Reworking an antibody against a DjlA-type domain

The antibody in this study covered a largely polar patch on the co-chaperone DjlA N-terminal domain-containing protein. At its centre, one helix ended, turned through a short loop and gave way to another. Around that turn lay the target's N-terminus, a neighbouring loop and the end of a later helix.

The target sequence was: MQLSATDALVHVMVMAAVSDKDVTDREMDRFAALISRWPVFENFDIGRLPEVASSCVETVNKAGLDALLDQIAQTLEPRLQETAYAIAVEIATVDLTLNQEELRMLEMIRDAFSIDRLTTAAIETSARIRHRRL

The binder was an antibody Fv, whose heavy and light variable domains started as: VH: QVQLVQSGAEMKKPGASVKVSCKASGYISPYNWIHWVRQAPGQGLEWMGWIDLNKGYTNYAQKFQDWVTMTRDTSINTAYMELRLRSDDTAVYYCARRIEDPYYSALADWGQGTLVTVSS VL: DIQMTQSPSFLSASVGDRVTITCRASQGISKNLAWYQQKPGKAPKLLIYAASTLQRGVPSRFGGSGSGTEFTLTISSLQPEDFATYYCQQLYDFPWTFGPGTKVEIK

All structures here were computed, and every effect on binding came from calculation rather than experiment. Binder residues carry H: or L: for the heavy or light chain and are numbered sequentially along each chain; target residues have no prefix. In each round, a script made substitutions in the best design so far, the parent sequence.

Round 1 combined H:Y31R in CDR-H1 with L:F94T in CDR-L3. H:Tyr31 had rested against Pro78 and hydrogen-bonded to Glu82, while L:Phe94 only grazed Thr75 and Glu77. The variant was predicted to outperform the parent sequence, and both substitutions were kept. H:Arg31 held on to Pro78 and formed a salt bridge with Glu82, whereas L:Thr94 made no lasting contact. H:Trp50 also shifted from Gln74 to Thr75, Leu76 and Glu77. A positive charge probably suited this acidic stretch, though either substitution could have contributed.

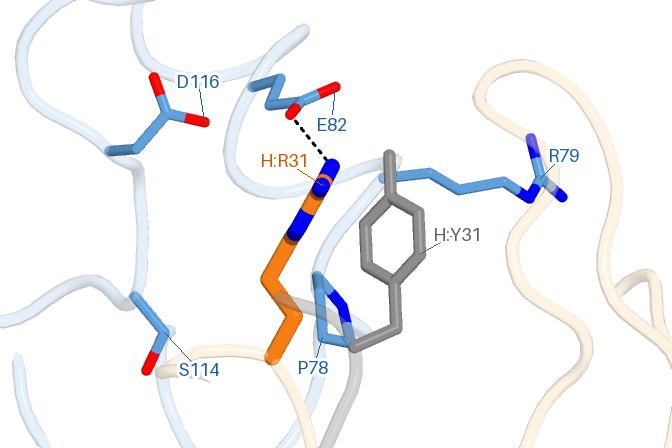
H:Y31R near Pro78, Arg79 and Glu82, with the old side chain gray, the new one orange and target residues blue. Throughout, dashed lines are the polar contacts of just the one model drawn; the description keeps to bonds found in a majority of the models.

Round 2 made H:D52Q and H:Y57D, both in CDR-H2. H:Asp52 had hydrogen-bonded to Ser114, and H:Tyr57 had lain along Asp70, Ala73 and Gln74, with a hydrogen bond to Asp70. The result was a large loss in predicted binding. The variant could not be placed reliably on the target, so its contacts were unknown. Trading a broad ring for a short acid beside Asp70 plausibly cost packing and added repulsion.

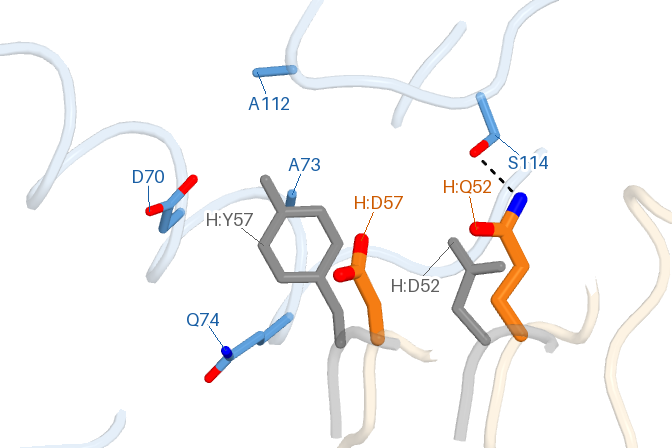
H:Y57D and H:D52Q with target residues Asp70, Ala73, Gln74 and Ser114.

Round 3 paired H:Y57R, replacing the same helix-facing tyrosine, with H:I99L at a CDR-H3 position that had no stable contact. Together they weakened modelled binding. H:Arg57 formed a salt bridge with Asp70, lay against Ala73 and Gln74 and hydrogen-bonded to the Ala112 backbone, while H:Leu99 remained disengaged. These reasonable-looking contacts did not explain the loss. A flat ring may have fitted better, or the leucine may have disturbed its own loop.

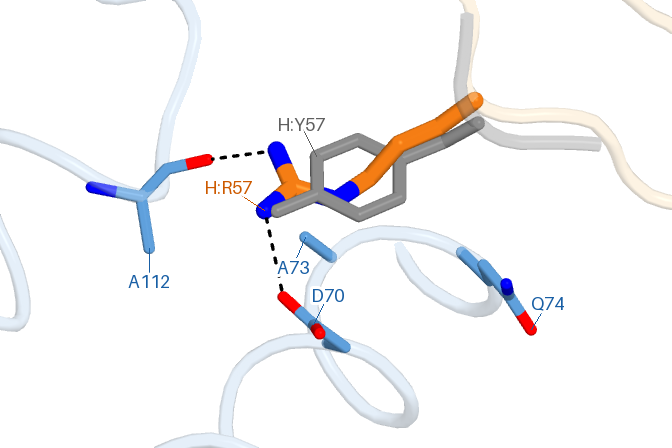
H:Y57R beside Asp70, Ala73, Gln74 and Ala112.

Round 4 introduced H:K55V in CDR-H2 and L:W96N in CDR-L3. H:Lys55 had hydrogen-bonded to the backbone of Asp111, and L:Trp96 had leaned on Glu77. All told, the variant was expected to bind far more weakly. No dependable arrangement of the complex emerged. Valine's side chain cannot donate a hydrogen bond, and losing a tryptophan where the two chains usually meet may have unsettled the binding loops.

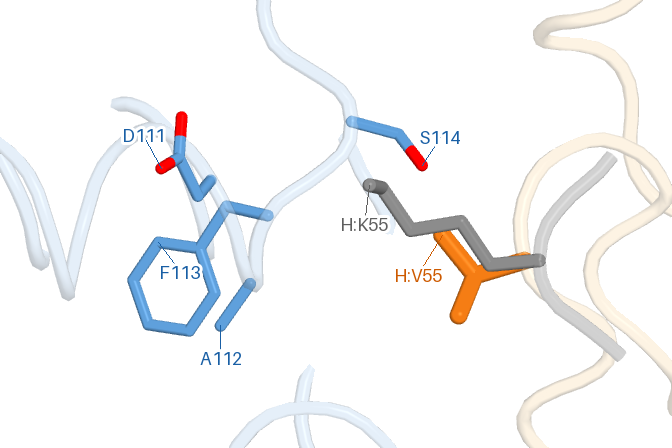
H:K55V overlaid on the parent's pose, near Asp111, Ala112, Phe113 and Ser114.

Round 5 tried H:Y57K with H:S105W. The tyrosine had covered the helix around Ala73, and H:Ser105 in CDR-H3 had hydrogen-bonded to Glu77. The variant's affinity, as computed, seemed far lower than that of the parent sequence. Its position on the target was uncertain. Tryptophan may have been too bulky for the serine's place, and lysine offered no substitute for the ring's flat face.

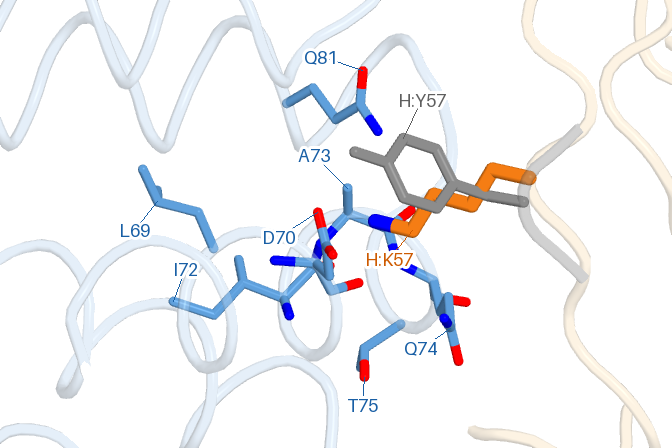
H:Y57K overlaid on the parent's pose, near Asp70, Ala73 and Gln74.

Round 6 made H:W33Y in CDR-H1 and H:R98F in CDR-H3. H:Trp33 had sat against Glu77 and Pro78. H:Arg98 had formed a salt bridge with Glu77, but also lay near the positive charge of Arg79. Predicted binding went up, and both substitutions entered the parent sequence. H:Tyr33 and H:Phe98 each met Pro78, and H:Asn59 gained a hydrogen bond to Gln2. Aromatic rings pack well against proline, and this, with relief from repulsion by Arg79, may have outweighed the lost salt bridge.

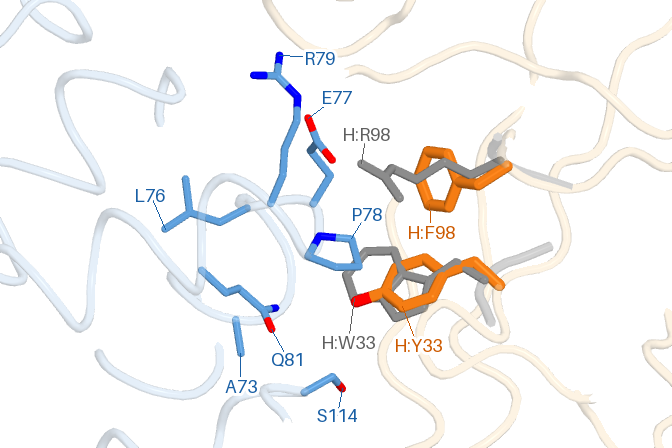
H:W33Y and H:R98F around Glu77, Pro78 and Arg79.

Round 7 combined H:Y103D in CDR-H3 with L:L91N in CDR-L3. Both original residues had merely brushed Arg79. The pair outperformed the parent sequence in the prediction and was carried forward. H:Asp103 still only skimmed Arg79, as L:Asn91 did Glu77 and Arg79. Meanwhile H:Trp50 let go of Thr75, L:Gly28 of Asn43 and L:Trp96 of Glu77. The contacts did not account for the gain, although an acid near Arg79 might have supplied longer-range attraction.

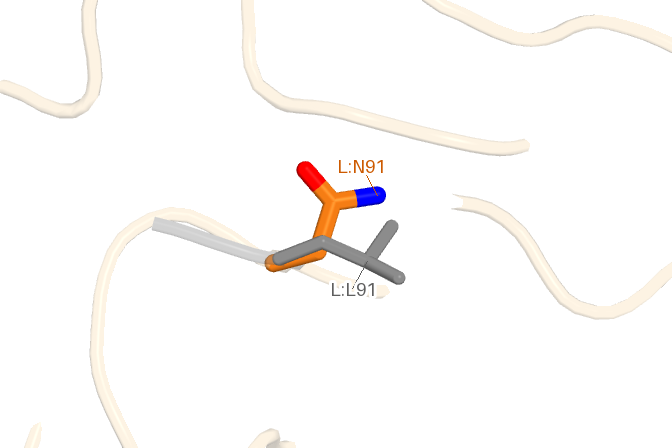
L:L91N, with no target residue close enough to be drawn.

Round 8 tested H:R31H and L:D93G. By now H:Arg31 formed its salt bridge with Glu77 and still touched Pro78. L:Asp93, in CDR-L3, had rested on Ser4 and hydrogen-bonded to the Ala5 backbone. For computed binding, the result was a large loss. H:His31 kept Pro78 but not the salt bridge, and L:Gly93 had no steady partner. H:Tyr33 gained a hydrogen bond to Gln81, which apparently could not offset a looser hold on both the central turn and the N-terminus.

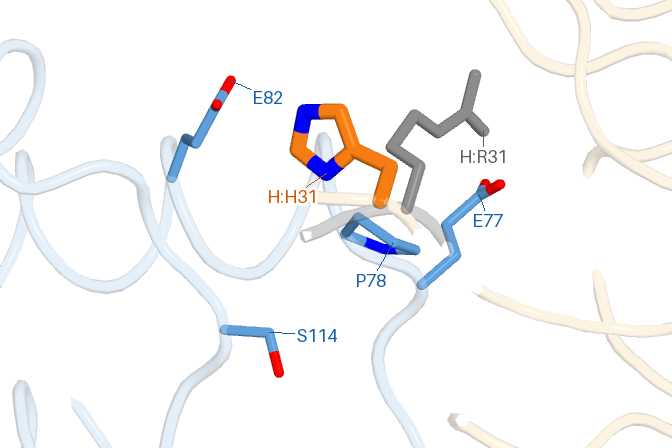
H:R31H with Glu77, Pro78, Glu82 and Ser114.

Round 9 made L:S30G in CDR-L1 and L:Y92N in CDR-L3. L:Ser30 had hydrogen-bonded to Glu42 and Asn43, and L:Tyr92 had both pressed against Asn43 and hydrogen-bonded to it. The substitutions weakened predicted binding. L:Gly30 only grazed Asn43, L:Asn92 scarcely reached Ala5, and L:Asn32 lost its hydrogen bond to Arg79. The smaller residues were probably too short to hold this target loop.

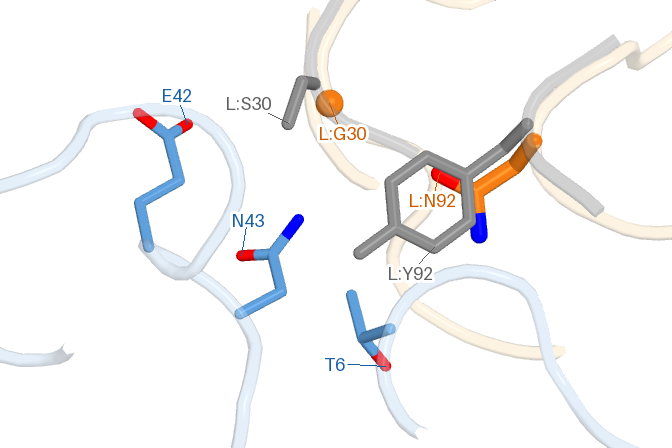
L:Y92N and L:S30G near Thr6, Glu42 and Asn43.

Round 10 brought H:Y57L and H:N59Q into CDR-H2. Besides its helix contacts, H:Tyr57 had hydrogen-bonded to the backbone of Ala112, as H:Asn59 had to that of Gln74. Overall, the variant was predicted to bind much more weakly, and no trustworthy pose was found. Leucine lacks tyrosine's flat ring and hydroxyl, and glutamine's extra length may have misplaced its amide.

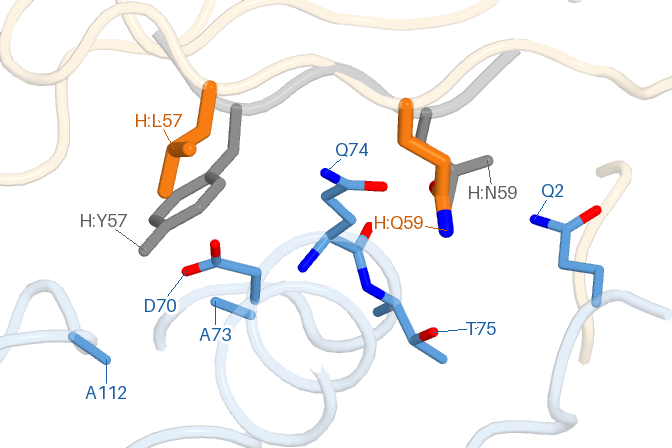
H:Y57L and H:N59Q overlaid on the parent's pose, near Gln2, Asp70, Gln74 and Ala112.

Round 11 changed CDR-H3 with H:F98E and H:Y104L. H:Phe98 had lain against Glu77 and Pro78, while H:Tyr104 had only brushed Arg79. Modelled affinity appeared far lower than the parent's. H:Glu98 put a negative charge next to Glu77, and H:Leu104 remained marginal. H:Trp50 lost contact with Leu76, and the hydrogen bonds from H:Asp52 to Ser114 and L:Asn32 to Arg79 disappeared. With Glu77 and Arg79 both nearby, either charge at this position probably met some repulsion, which a neutral ring avoided.

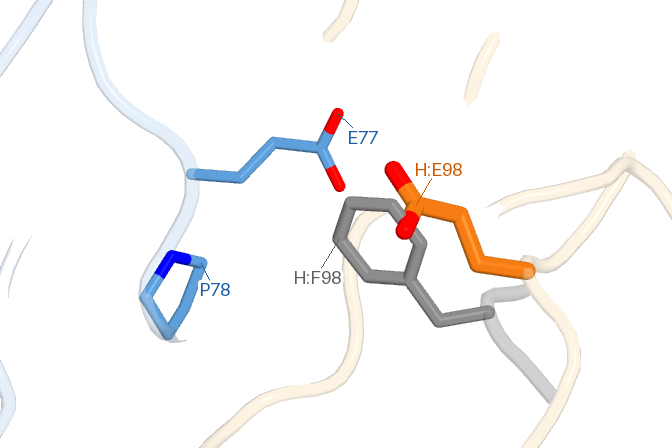
H:F98E beside Glu77 and Pro78.

Round 12 paired L:Q55G in CDR-L2 with L:T94P. L:Gln55 had made no persistent contact, and L:Thr94 had just reached Gln2. Predicted binding went down. L:Gly55 stayed off the target and L:Pro94 grazed Thr75, so the contacts offered little explanation. Glycine loosens a backbone and proline restricts it, and either might have altered a loop's shape.

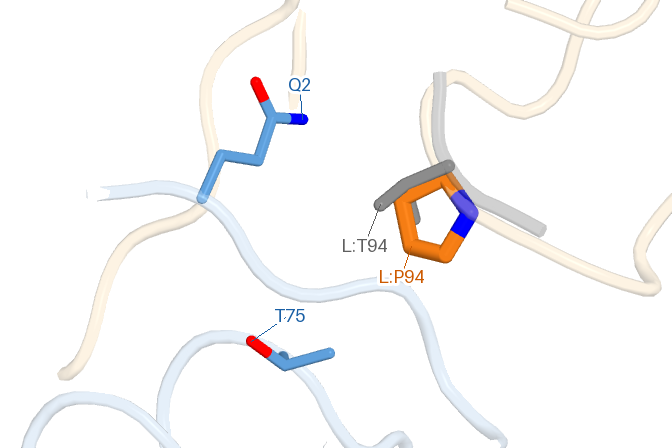
L:T94P near Gln2 and Thr75.

Round 13 combined H:N59Y with H:P102R. H:Asn59 had hydrogen-bonded to the Gln74 backbone, and H:Pro102 in CDR-H3 had lightly touched Arg79. The variant was computed to underperform the parent sequence by a wide margin. H:Tyr59 met Gln2 and Thr75 and hydrogen-bonded to the Leu3 backbone, while H:Arg102 found no lasting partner. H:Arg31 gained contacts with Glu82 and Ser114, but H:Asp52 lost its hydrogen bond to Ser114, and L:Ser30 those to Glu42 and Asn43. Such scattered changes suggested that the binder had shifted into a poorer fit.

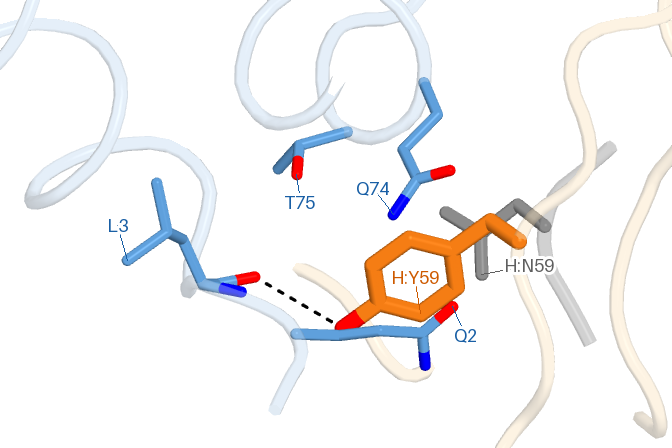
H:N59Y among Gln2, Leu3, Gln74 and Thr75.

Round 14 tried H:Y57T with L:T94Q. The tyrosine had spanned Asp70, Ala73, Gln74 and Ala112, whereas L:Thr94 had hardly touched Gln2. The result was a large loss in expected binding, with no reliable placement on the target. Threonine kept a hydroxyl but probably lacked the ring's reach, though the light-chain substitution could also have mattered.

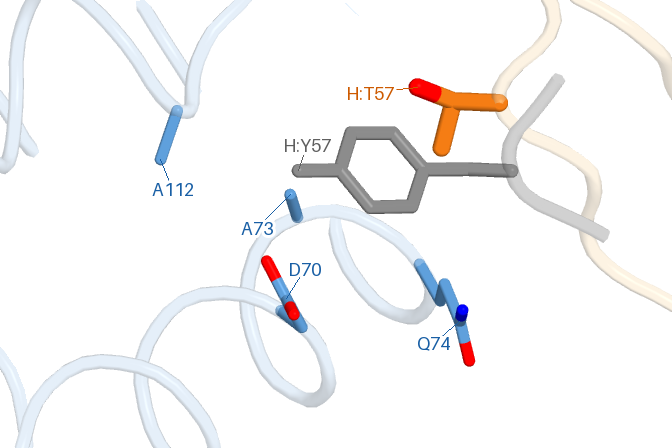
H:Y57T with Asp70, Ala73, Gln74 and Ala112.

Round 15 made H:S105R and L:Y92H. H:Ser105 had hydrogen-bonded to Glu77 and Arg79, and L:Tyr92 had held Asn43 through packing and a hydrogen bond. The pair greatly weakened predicted binding and left the complex's geometry in doubt. Like tryptophan earlier, arginine may have overfilled the serine's space, here also bringing a positive charge toward Arg79. The histidine's share could not be separated.

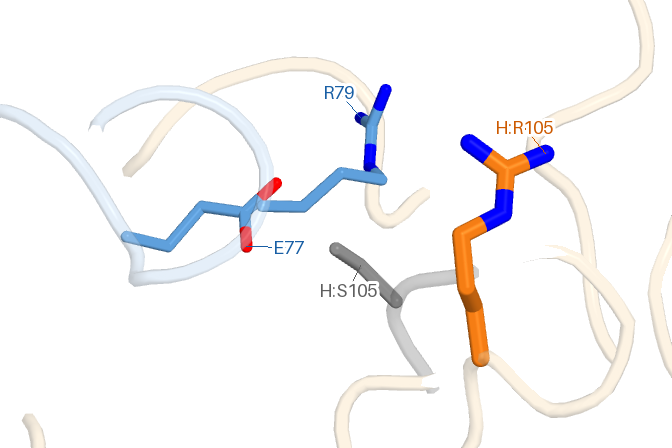
H:S105R beside Glu77 and Arg79.

Round 16 removed the hydroxyls from two tyrosines with H:Y33F and L:Y92F. H:Tyr33 had rested on Pro78, and L:Tyr92 had lain against Asn43 and hydrogen-bonded to it. All told, the variant was predicted to bind about as well as the parent sequence, which was retained. Both phenylalanines preserved the packing, although Asn43 lost its hydrogen bonds with the light-chain tyrosine and L:Ser30. At these positions, the rings seemed to matter more than the hydroxyls.

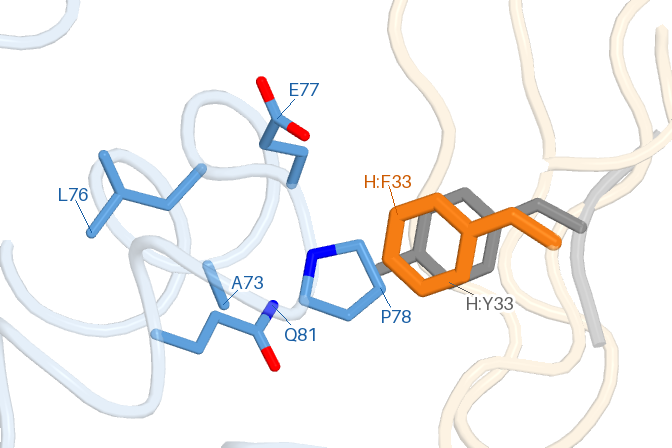
H:Y33F near Leu76, Glu77, Pro78 and Gln81.

The best design overall came from round 7 and was predicted to bind far better than the starting antibody. It carried H:Y31R, H:W33Y, H:R98F, H:Y103D, L:L91N and L:F94T.

Its sequence was: VH: QVQLVQSGAEMKKPGASVKVSCKASGYISPRNYIHWVRQAPGQGLEWMGWIDLNKGYTNYAQKFQDWVTMTRDTSINTAYMELRLRSDDTAVYYCARFIEDPDYSALADWGQGTLVTVSS VL: DIQMTQSPSFLSASVGDRVTITCRASQGISKNLAWYQQKPGKAPKLLIYAASTLQRGVPSRFGGSGSGTEFTLTISSLQPEDFATYYCQQNYDTPWTFGPGTKVEIK

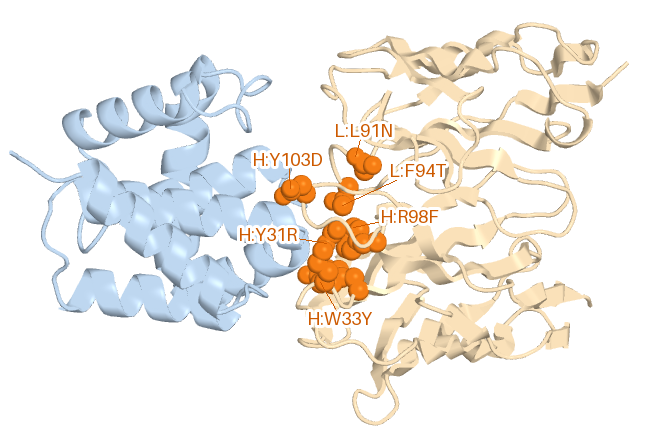
The whole final complex, with the target pale blue, the binder pale orange and side chains that differ from the start as orange spheres.

Because substitutions always came in pairs, preferences at single positions remained inferences. At the central turn, from Leu76 to Arg79, the predictions favored aromatic packing by H:Tyr33, H:Trp50 and H:Phe98, a positive H:Arg31 within reach of the glutamates, and a small hydrogen-bonding residue at H:Ser105. Along the preceding helix they favored H:Tyr57, since every variant that replaced it fared worse. Around it, H:Asp52, H:Lys55 and H:Asn59 supplied hydrogen bonds to Ser114 and the target's backbone. On the light chain, they favored polar L:Ser30 and a tyrosine or phenylalanine at L:92 beside Asn43, with L:Asp93 holding the N-terminus.

The predictions disfavored either charge at H:98, bulk at H:105, larger residues at H:59, and new glycines or prolines in the light-chain loops. Above all, they favored flat rings against Pro78 and the adjoining helix, with the surrounding hydrogen bonds largely left in place.